# A nanobody on the helical face of an LprI family protein

The surface this nanobody covers is mostly helical, with a glycine-containing loop at one edge, and it mixes methionine and tyrosine side chains with small polar and acidic ones. It belongs to a lysozyme inhibitor LprI family protein from Herbaspirillum, possibly just one domain of it.

Target sequence: MKNSLVVLTALSIVSSLALAGNGYCDSRPSPREQQNCYQNAIESNVSLIKQNYQFLMASPKLTQQQKQQLQNDQAAWGNKVDSYCNGNLMCLYESTASRYMYLAGMASRK

Starting nanobody: QVQLVESGGGSVQAGGSLRLSCAASGVTSSIDAMGWFRQAPGKQREFVAAIFIRSGTAYYADSVKGRFTITRDNAKNTMYLQMDSLKPEDTAVYYCNALVVLPGLPKYHYWGQGTQVTVSS

Here is the predicted structure of the unmutated complex.
């Protein structure tokens, strides 16, 4: 797979802006506003997951074995997250946030 | 801003237990999650566990599930990592982390200074 490391790295820096977390979303005054808040936060988390995954796949710090393991792990996570959460927006927010934390930690970013 | 102070690291024999603590201070109302990462010499830093503040839900790396337990004392802004059945491969510097999320601002990670955990065989 050809890697967009330079583009991904720039997008990762710029795209780390967050709309809201679950404390803010839960404080919205209506269920519709809470739902919209969570959907936007989940979308932000997914964007960051994709950016960090692509950064790691392009990183010279990982061996080919480590990249293969990451690729398999990413596919397994992607296949399970919707069924695990069964549409629950807080679960989806937290699952995507924790996946983001996992990938960002592996990237050793500050 | 947020400051994180870890404690509880040390040396133990394989099969032993340790409890890590992380106290958060400063502007803590915007912390969405707190967690632990670790880095062994020559390896990439890896996620260990996180706990989400409002739900209390915990997430674990597969390598520690069933052996480590993350909890939080909301009143003290302190997170704990109970580490049981420790193995030599758990040897690492453990870093406390706080994920801060505010509307319209970048996600920010605050990091502690790290605490060494050494598990000898």
């Amino acid at each position: 797979m050809k890697n967009s490391l330079v583009v991904l790295t720039a997008l990762s820096i710029v795209s780390s802006l967050a709309l809201a977390g679950n404390g803010y979303c839960d404080s919205r005054p209506s269920p519709r506003e809470q739902q919209n808040c969570y959907q936007n936060a989940i979308e932000s988390n997914v964007s960051l997951i994709k950016q960090n995954y692509q950064f790691l796949m392009a990183s010279p710090k990982l061996t080919q074995q480590q990249k293969q393991q990451l690729q398999n792990d990413q596919a397994a996570w992607g296949n399970k997250v919707d069924s695990y959460c069964n549409g629950n927006l807080m679960c989806l927010y937290e699952s995507t946030a924790s996946r983001y934390m996992y990938l960002a930690g592996m990237a050793s970013r500050k | 801003q947020v400051q994180l102070v870890e404690s509880g690291g040390g040396s133990v024999q394989a099969g032993g237990s340790l409890r890590l603590s992380c106290a958060a201070s400063g502007v803590t109302s915007s912390i969405d999650a707190m967690g632990w990462f670790r880095q062994a010499p020559g390896k990439q830093r890896e996620f260990v566990a996180a706990i989400f503040i409002r739900s209390g839900t915990a997430y674990y790396a597969d390598s520690v599930k069933g052996r480590f337990t993350i909890t939080r004392d909301n009143a003290k802004n302190t997170m704990y990592l109970q580490m049981d059945s420790l193995k030599p491969e758990d040897t690492a510097v453990y870093y406390c982390n706080a994920l801060v999320v505010l509307p319209g601002l970048p996600k920010y990670h605050y990091w502690g200074q790290g605490t060494q955990v050494t598990v000898s065989s």

All structures and binding effects here come from computation, not experiment. Each round mutates the nanobody and compares the result with the parent sequence, the best design up to that point. Numbering runs sequentially along each chain and follows no antibody scheme.

## CDR1 and the base of CDR3

The first round changes Asp32 to Gln in CDR1, and the variant ranks worse. Aspartate packs against target Gly21 and Tyr93 and hydrogen-bonds to Tyr93 and the Asn22 backbone. Glutamine bonds to the backbones of target Ala20 and Asn22 but loses Tyr93. The shorter carboxylate probably suits that tyrosine better, and Asp32 stays.

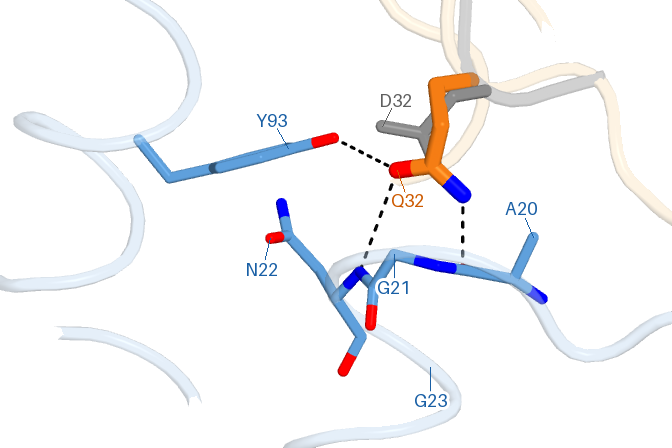
Asp32 to Gln near target Gly21, Asn22 and Tyr93, with the old side chain gray, the new one orange and target residues blue. In every panel, a dashed line is a polar contact in that particular model; a bond that most other predictions lack is treated as absent in the text.

His109 to Leu, in CDR3, is predicted to strengthen binding. Histidine packs on target Tyr100 and Met101 and hydrogen-bonds to the tyrosine. Leucine keeps only the packing, while the nanobody's Ala33, Phe37 and Tyr95 gain contacts. A nonpolar side chain seems worth more on this aromatic and methionine patch than the lost bond. Leu109 enters the parent sequence.

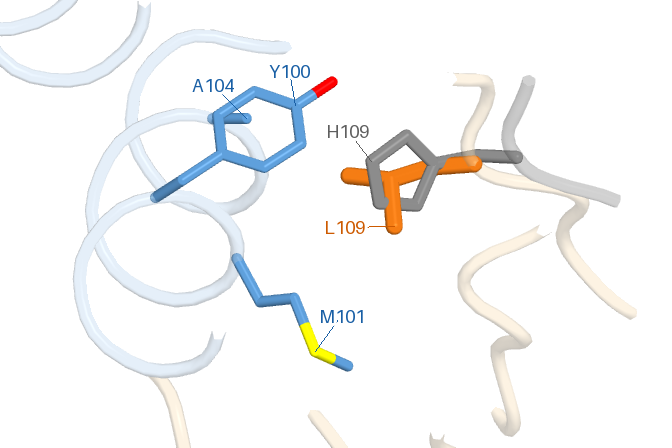
His109 to Leu beside target Tyr100, Met101 and Ala104.

Gly35 to Glu in CDR1, together with Leu105 to Ile in CDR3, ranks far worse. In the parent, Gly35 only grazes target Met101, and Leu105 only grazes target Leu19. The variant yields no reliable model of the complex. A charge forced in near the methionine is a plausible cause, but the two mutations cannot be separated, and neither is kept.

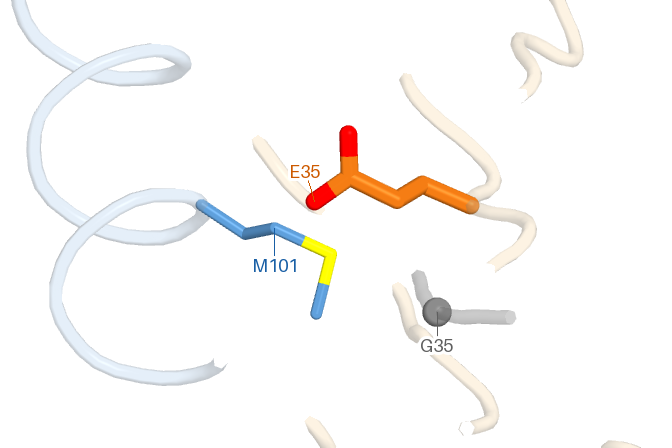
Gly35 to Glu near target Met101.

## The central helical face and its margins

Phe52 to Ile, in CDR2, leaves the ranking essentially unchanged. The ring lies across target Glu94, Ala97 and Ser98, whereas isoleucine reaches only Glu94. The nanobody shifts, and CDR1 picks up packing on target Leu19 and Asn22, which may offset the loss. The parent keeps Phe52.

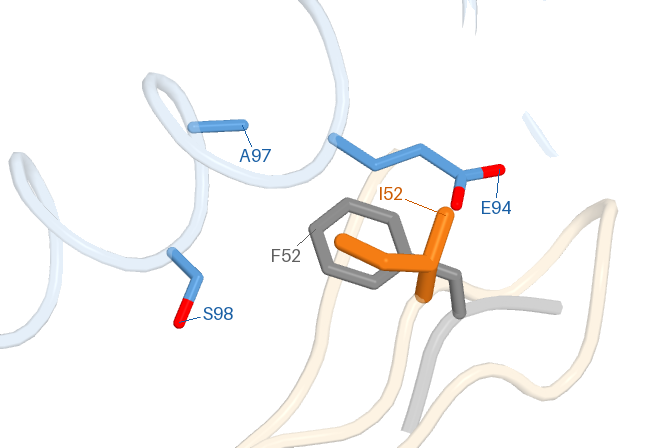
Phe52 to Ile over target Glu94, Ala97 and Ser98.

Asn97 to Arg, at the start of CDR3, is computed to be strongly unfavorable. Asparagine makes marginal contact with target Met101, and arginine does no more with target Gly105. The nanobody moves, and its Ala33, Phe37 and Tyr95 lose the contacts that arrived with Leu109. The long, charged side chain apparently disturbs how this face seats, so Asn97 remains.

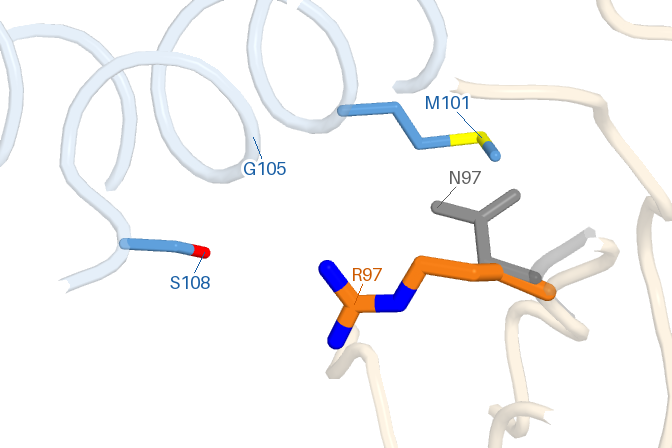
Asn97 to Arg near target Met101, Gly105 and Ser108.

With Leu105 to Lys in CDR3, predicted binding holds about level. Both side chains merely brush target Leu19, which may explain why a charge is tolerated here. The mutation is not carried forward.

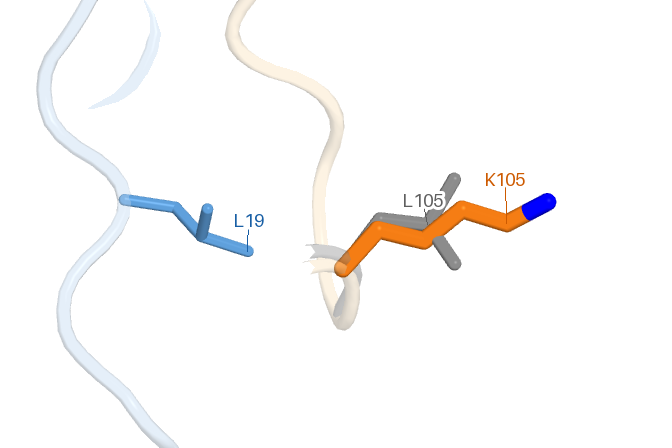
Leu105 to Lys beside target Leu19.

The next round pairs Tyr59 to His in CDR2 with Leu109 to Lys in CDR3, and is predicted to weaken binding greatly. In the parent, Tyr59 packs along target Glu94, Ser95 and Ser98, while Leu109 covers target Tyr100 and Met101. No dependable binding arrangement emerges for the variant. The smaller ring, the charge on a nonpolar patch, or both could be responsible, and both mutations are dropped.

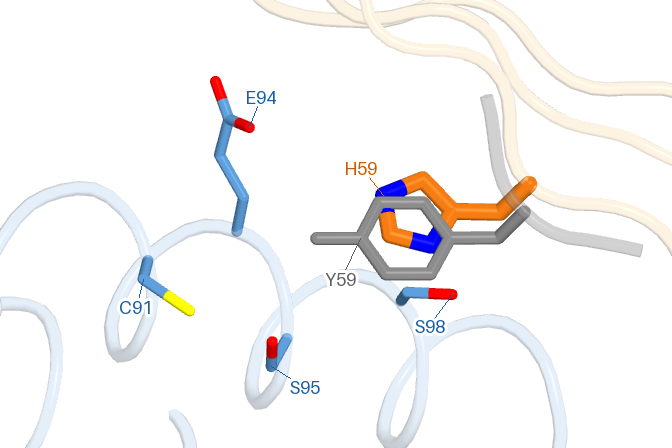
Tyr59 to His near target Glu94, Ser95 and Ser98.

Ala50 to Asp, in CDR2, is computed to be favorable. Alanine scarcely reaches target Met101, while aspartate hydrogen-bonds to target Ser98. A short carboxylate is a natural partner for a serine hydroxyl, and the bond appears to outweigh some packing lost by the nanobody's Tyr59 and Tyr95. Asp50 joins the parent sequence.

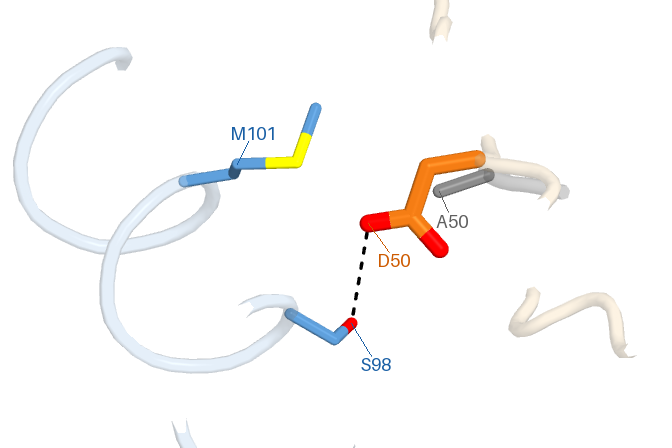
Ala50 to Asp beside target Ser98 and Met101.

## Along the CDR2 and CDR3 loops

Tyr108 to Val, in CDR3, ranks worse. Neither side chain has a persistent contact with the target, so the interface offers no explanation. The parent is unchanged.

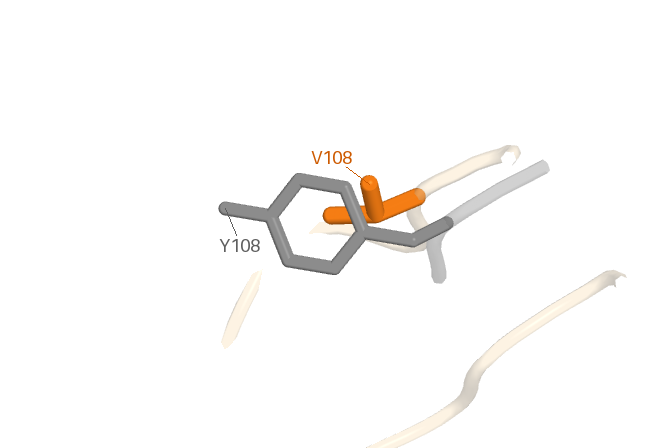
Tyr108 to Val, with no target residue close enough to draw.

Changing Arg54 to His in CDR2 is predicted to weaken binding. In this parent arginine packs on target Gly23, and histidine adds Asn22. Elsewhere, the nanobody's Tyr59 loses a hydrogen bond to target Ser95, and its Val101 leaves target Gly21. Arg54 forms a salt bridge with target Asp26 in the starting design, so a long, positive side chain may suit this edge better than a short, mostly neutral ring. Arginine is retained.

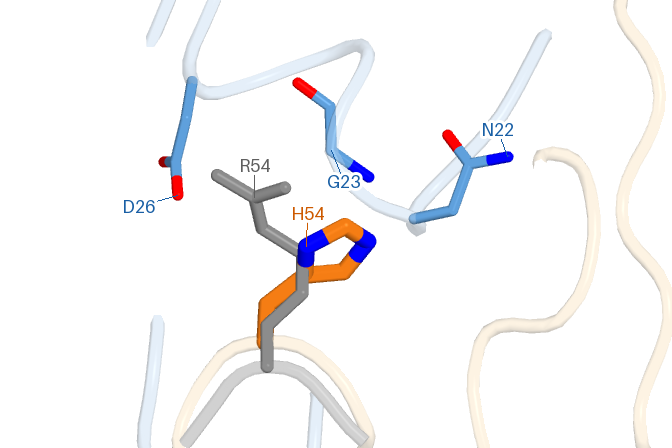
Arg54 to His near target Asn22, Gly23 and Asp26.

The CDR3 mutation Lys107 to Tyr is computed to be highly unfavorable. Lysine hydrogen-bonds to target Ser44 and Asn45 and rests its aliphatic stem on Leu48. Tyrosine keeps the Asn45 bond and packs on target Asn45 and Tyr100, but gives up Ser44 and Leu48. A rigid ring seems unable to serve both the polar and nonpolar parts of this site, and Lys107 stays.

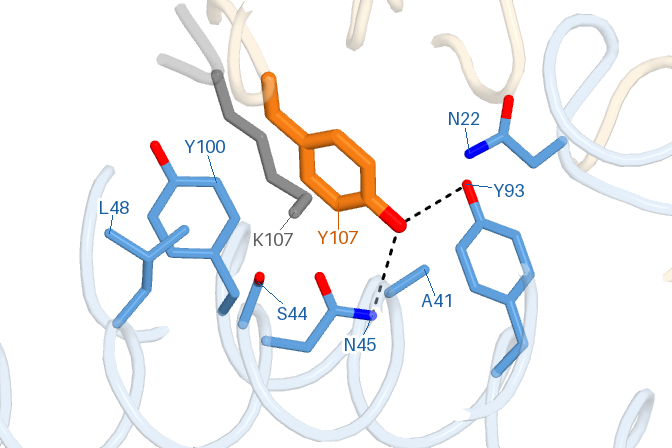
Lys107 to Tyr among target Ser44, Asn45, Leu48 and Tyr100.

## Around target Met101

Leu109 to Asp, in CDR3, ranks far below the parent. Leucine packs on target Met101, whereas the aspartate variant cannot be placed on the target with confidence. Burying a carboxylate against methionine would strip away its water with little in return. This fits the advantage of leucine over histidine, and Leu109 is kept.

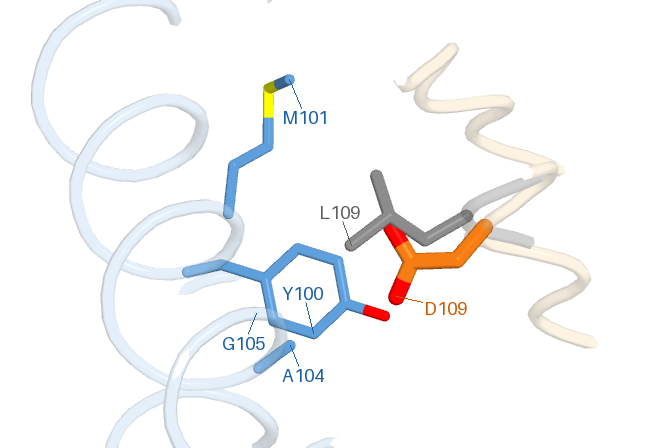
Leu109 to Asp, laid onto the parent's pose, near target Tyr100, Met101, Ala104 and Gly105.

Asp50 to Tyr, in CDR2, is predicted to weaken binding sharply. Tyrosine trades the hydrogen bond to target Ser98 for packing on Met101 and a bond to its backbone. The nanobody's Thr57 and Tyr59 also lose their hydrogen bonds to target Glu94 and Ser95, and Tyr59 comes off Ser98. A position that accepts alanine and aspartate probably lacks room for a ring. Asp50 remains.

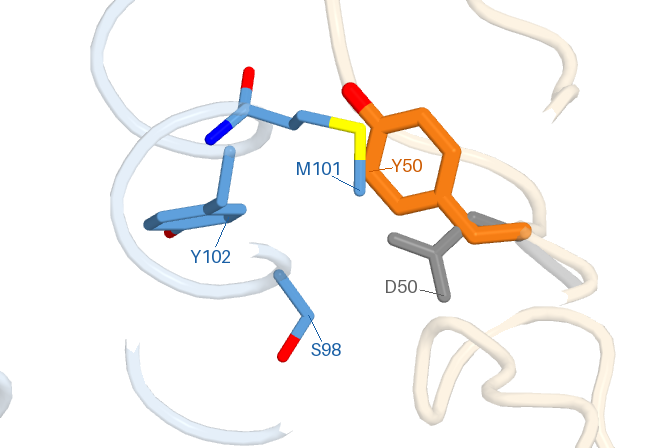
Asp50 to Tyr beside target Ser98, Met101 and Tyr102.

## The loop tips and the edges of the site

Pro106 to Arg and Tyr108 to Val, made together in CDR3, rank better. Neither position holds a steady target contact before or after. However, the nanobody's Val101 and Leu105 now pack on target Tyr24, and Leu105 also meets target Asn40, while some packing on target Gly21 and Gly23 is lost.

Val108 alone ranks worse against the same parent, so the gain depends on Arg106, although whether it also needs Val108 is untested. Removing proline may let the loop settle differently. Both mutations enter the parent sequence.

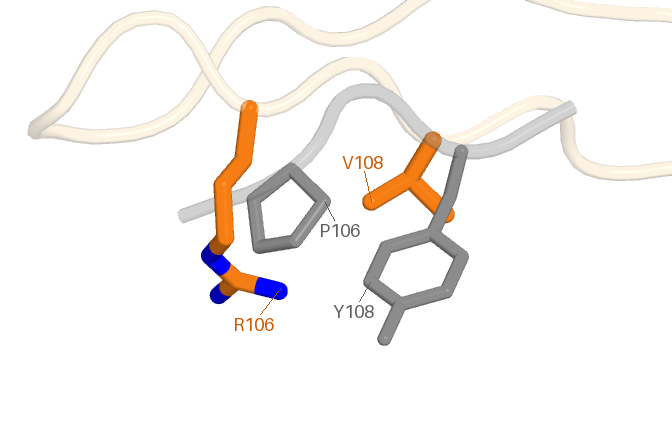
Pro106 to Arg and Tyr108 to Val, with no target residue close enough to draw.

Arg54 to Lys, in CDR2, makes little difference to the ranking. Arginine now packs on target Ala20, Gly21, Asp26 and Met90 and forms a salt bridge with Asp26. Lysine keeps just the Ala20 contact and the salt bridge. Set beside the histidine result, this suggests that reach and positive charge matter more than breadth of packing. The parent retains Arg54.

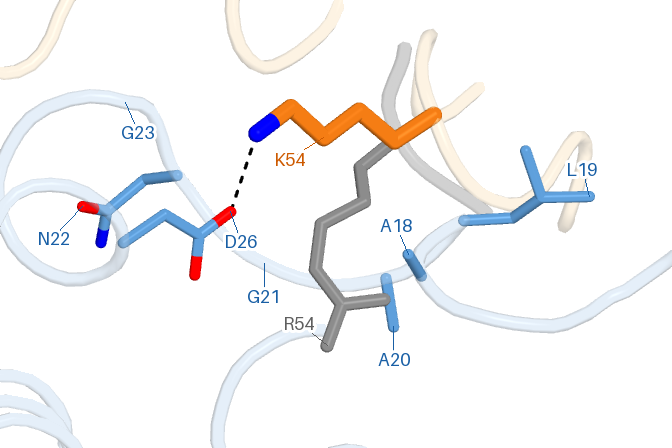
Arg54 to Lys near target Ala20, Gly21 and Asp26.

Lys107 to Arg, in CDR3, is computed to be unfavorable. Arginine preserves the hydrogen bonds to target Ser44 and Asn45, but packs on Ser44 in place of Leu48 and Tyr100. Tyrosine at this position also loses Leu48, so the fit of lysine's slender stem probably matters alongside its charge. Lys107 is kept.

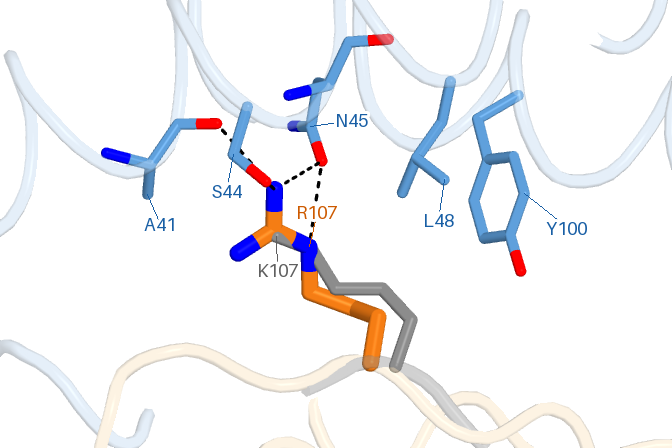
Lys107 to Arg among target Ser44, Asn45, Leu48 and Tyr100.

## The interface as a whole

The best design carries His109 to Leu, Ala50 to Asp, Pro106 to Arg and Tyr108 to Val. It ranks far better than the starting nanobody, and its interface is predicted with confidence.

Final nanobody: QVQLVESGGGSVQAGGSLRLSCAASGVTSSIDAMGWFRQAPGKQREFVADIFIRSGTAYYADSVKGRFTITRDNAKNTMYLQMDSLKPEDTAVYYCNALVVLPGLRKVLYWGQGTQVTVSS

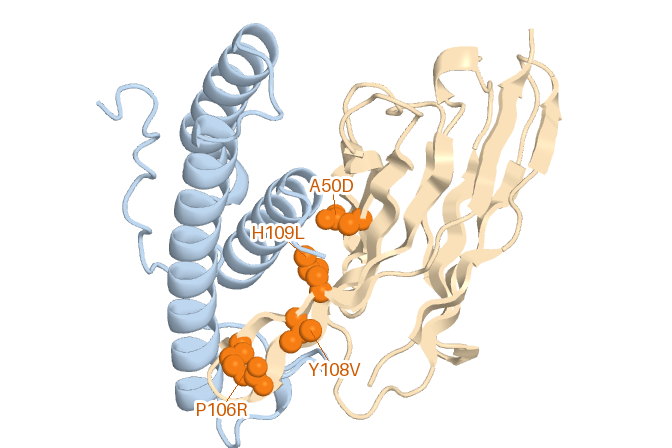
The final complex, with the target pale blue, the nanobody pale orange and the side chains that differ from the start as orange spheres.

The predictions favor nonpolar cover for target Tyr100, Met101 and Tyr102, supplied by the nanobody's Leu109 and Leu99, with Ala33, Phe37 and Phe47 alongside. Next to this patch they favor a short hydrogen-bond acceptor, Asp50, for target Ser98. The nanobody's Ser55, Thr57 and Tyr59 extend the polar network to target Glu94 and Ser95, and its position 52 accepts either phenylalanine or isoleucine.

At the edges, the preferred nanobody residues are Asp32 for target Tyr93, arginine or lysine at 54 for target Asp26, and lysine specifically at 107 for target Ser44, Asn45 and Leu48. Arg106 with Val108 appears to help indirectly, by bringing CDR3 onto target Tyr24.

The predictions argue against aspartate at nanobody position 109, arginine at 97, and bulky rings at 50 or 107. They also disfavor Gln32, His54, Arg107, and Val108 without Arg106. The double mutations add a less certain warning against charge at 35 or positive charge at 109, both close to the target's Met101.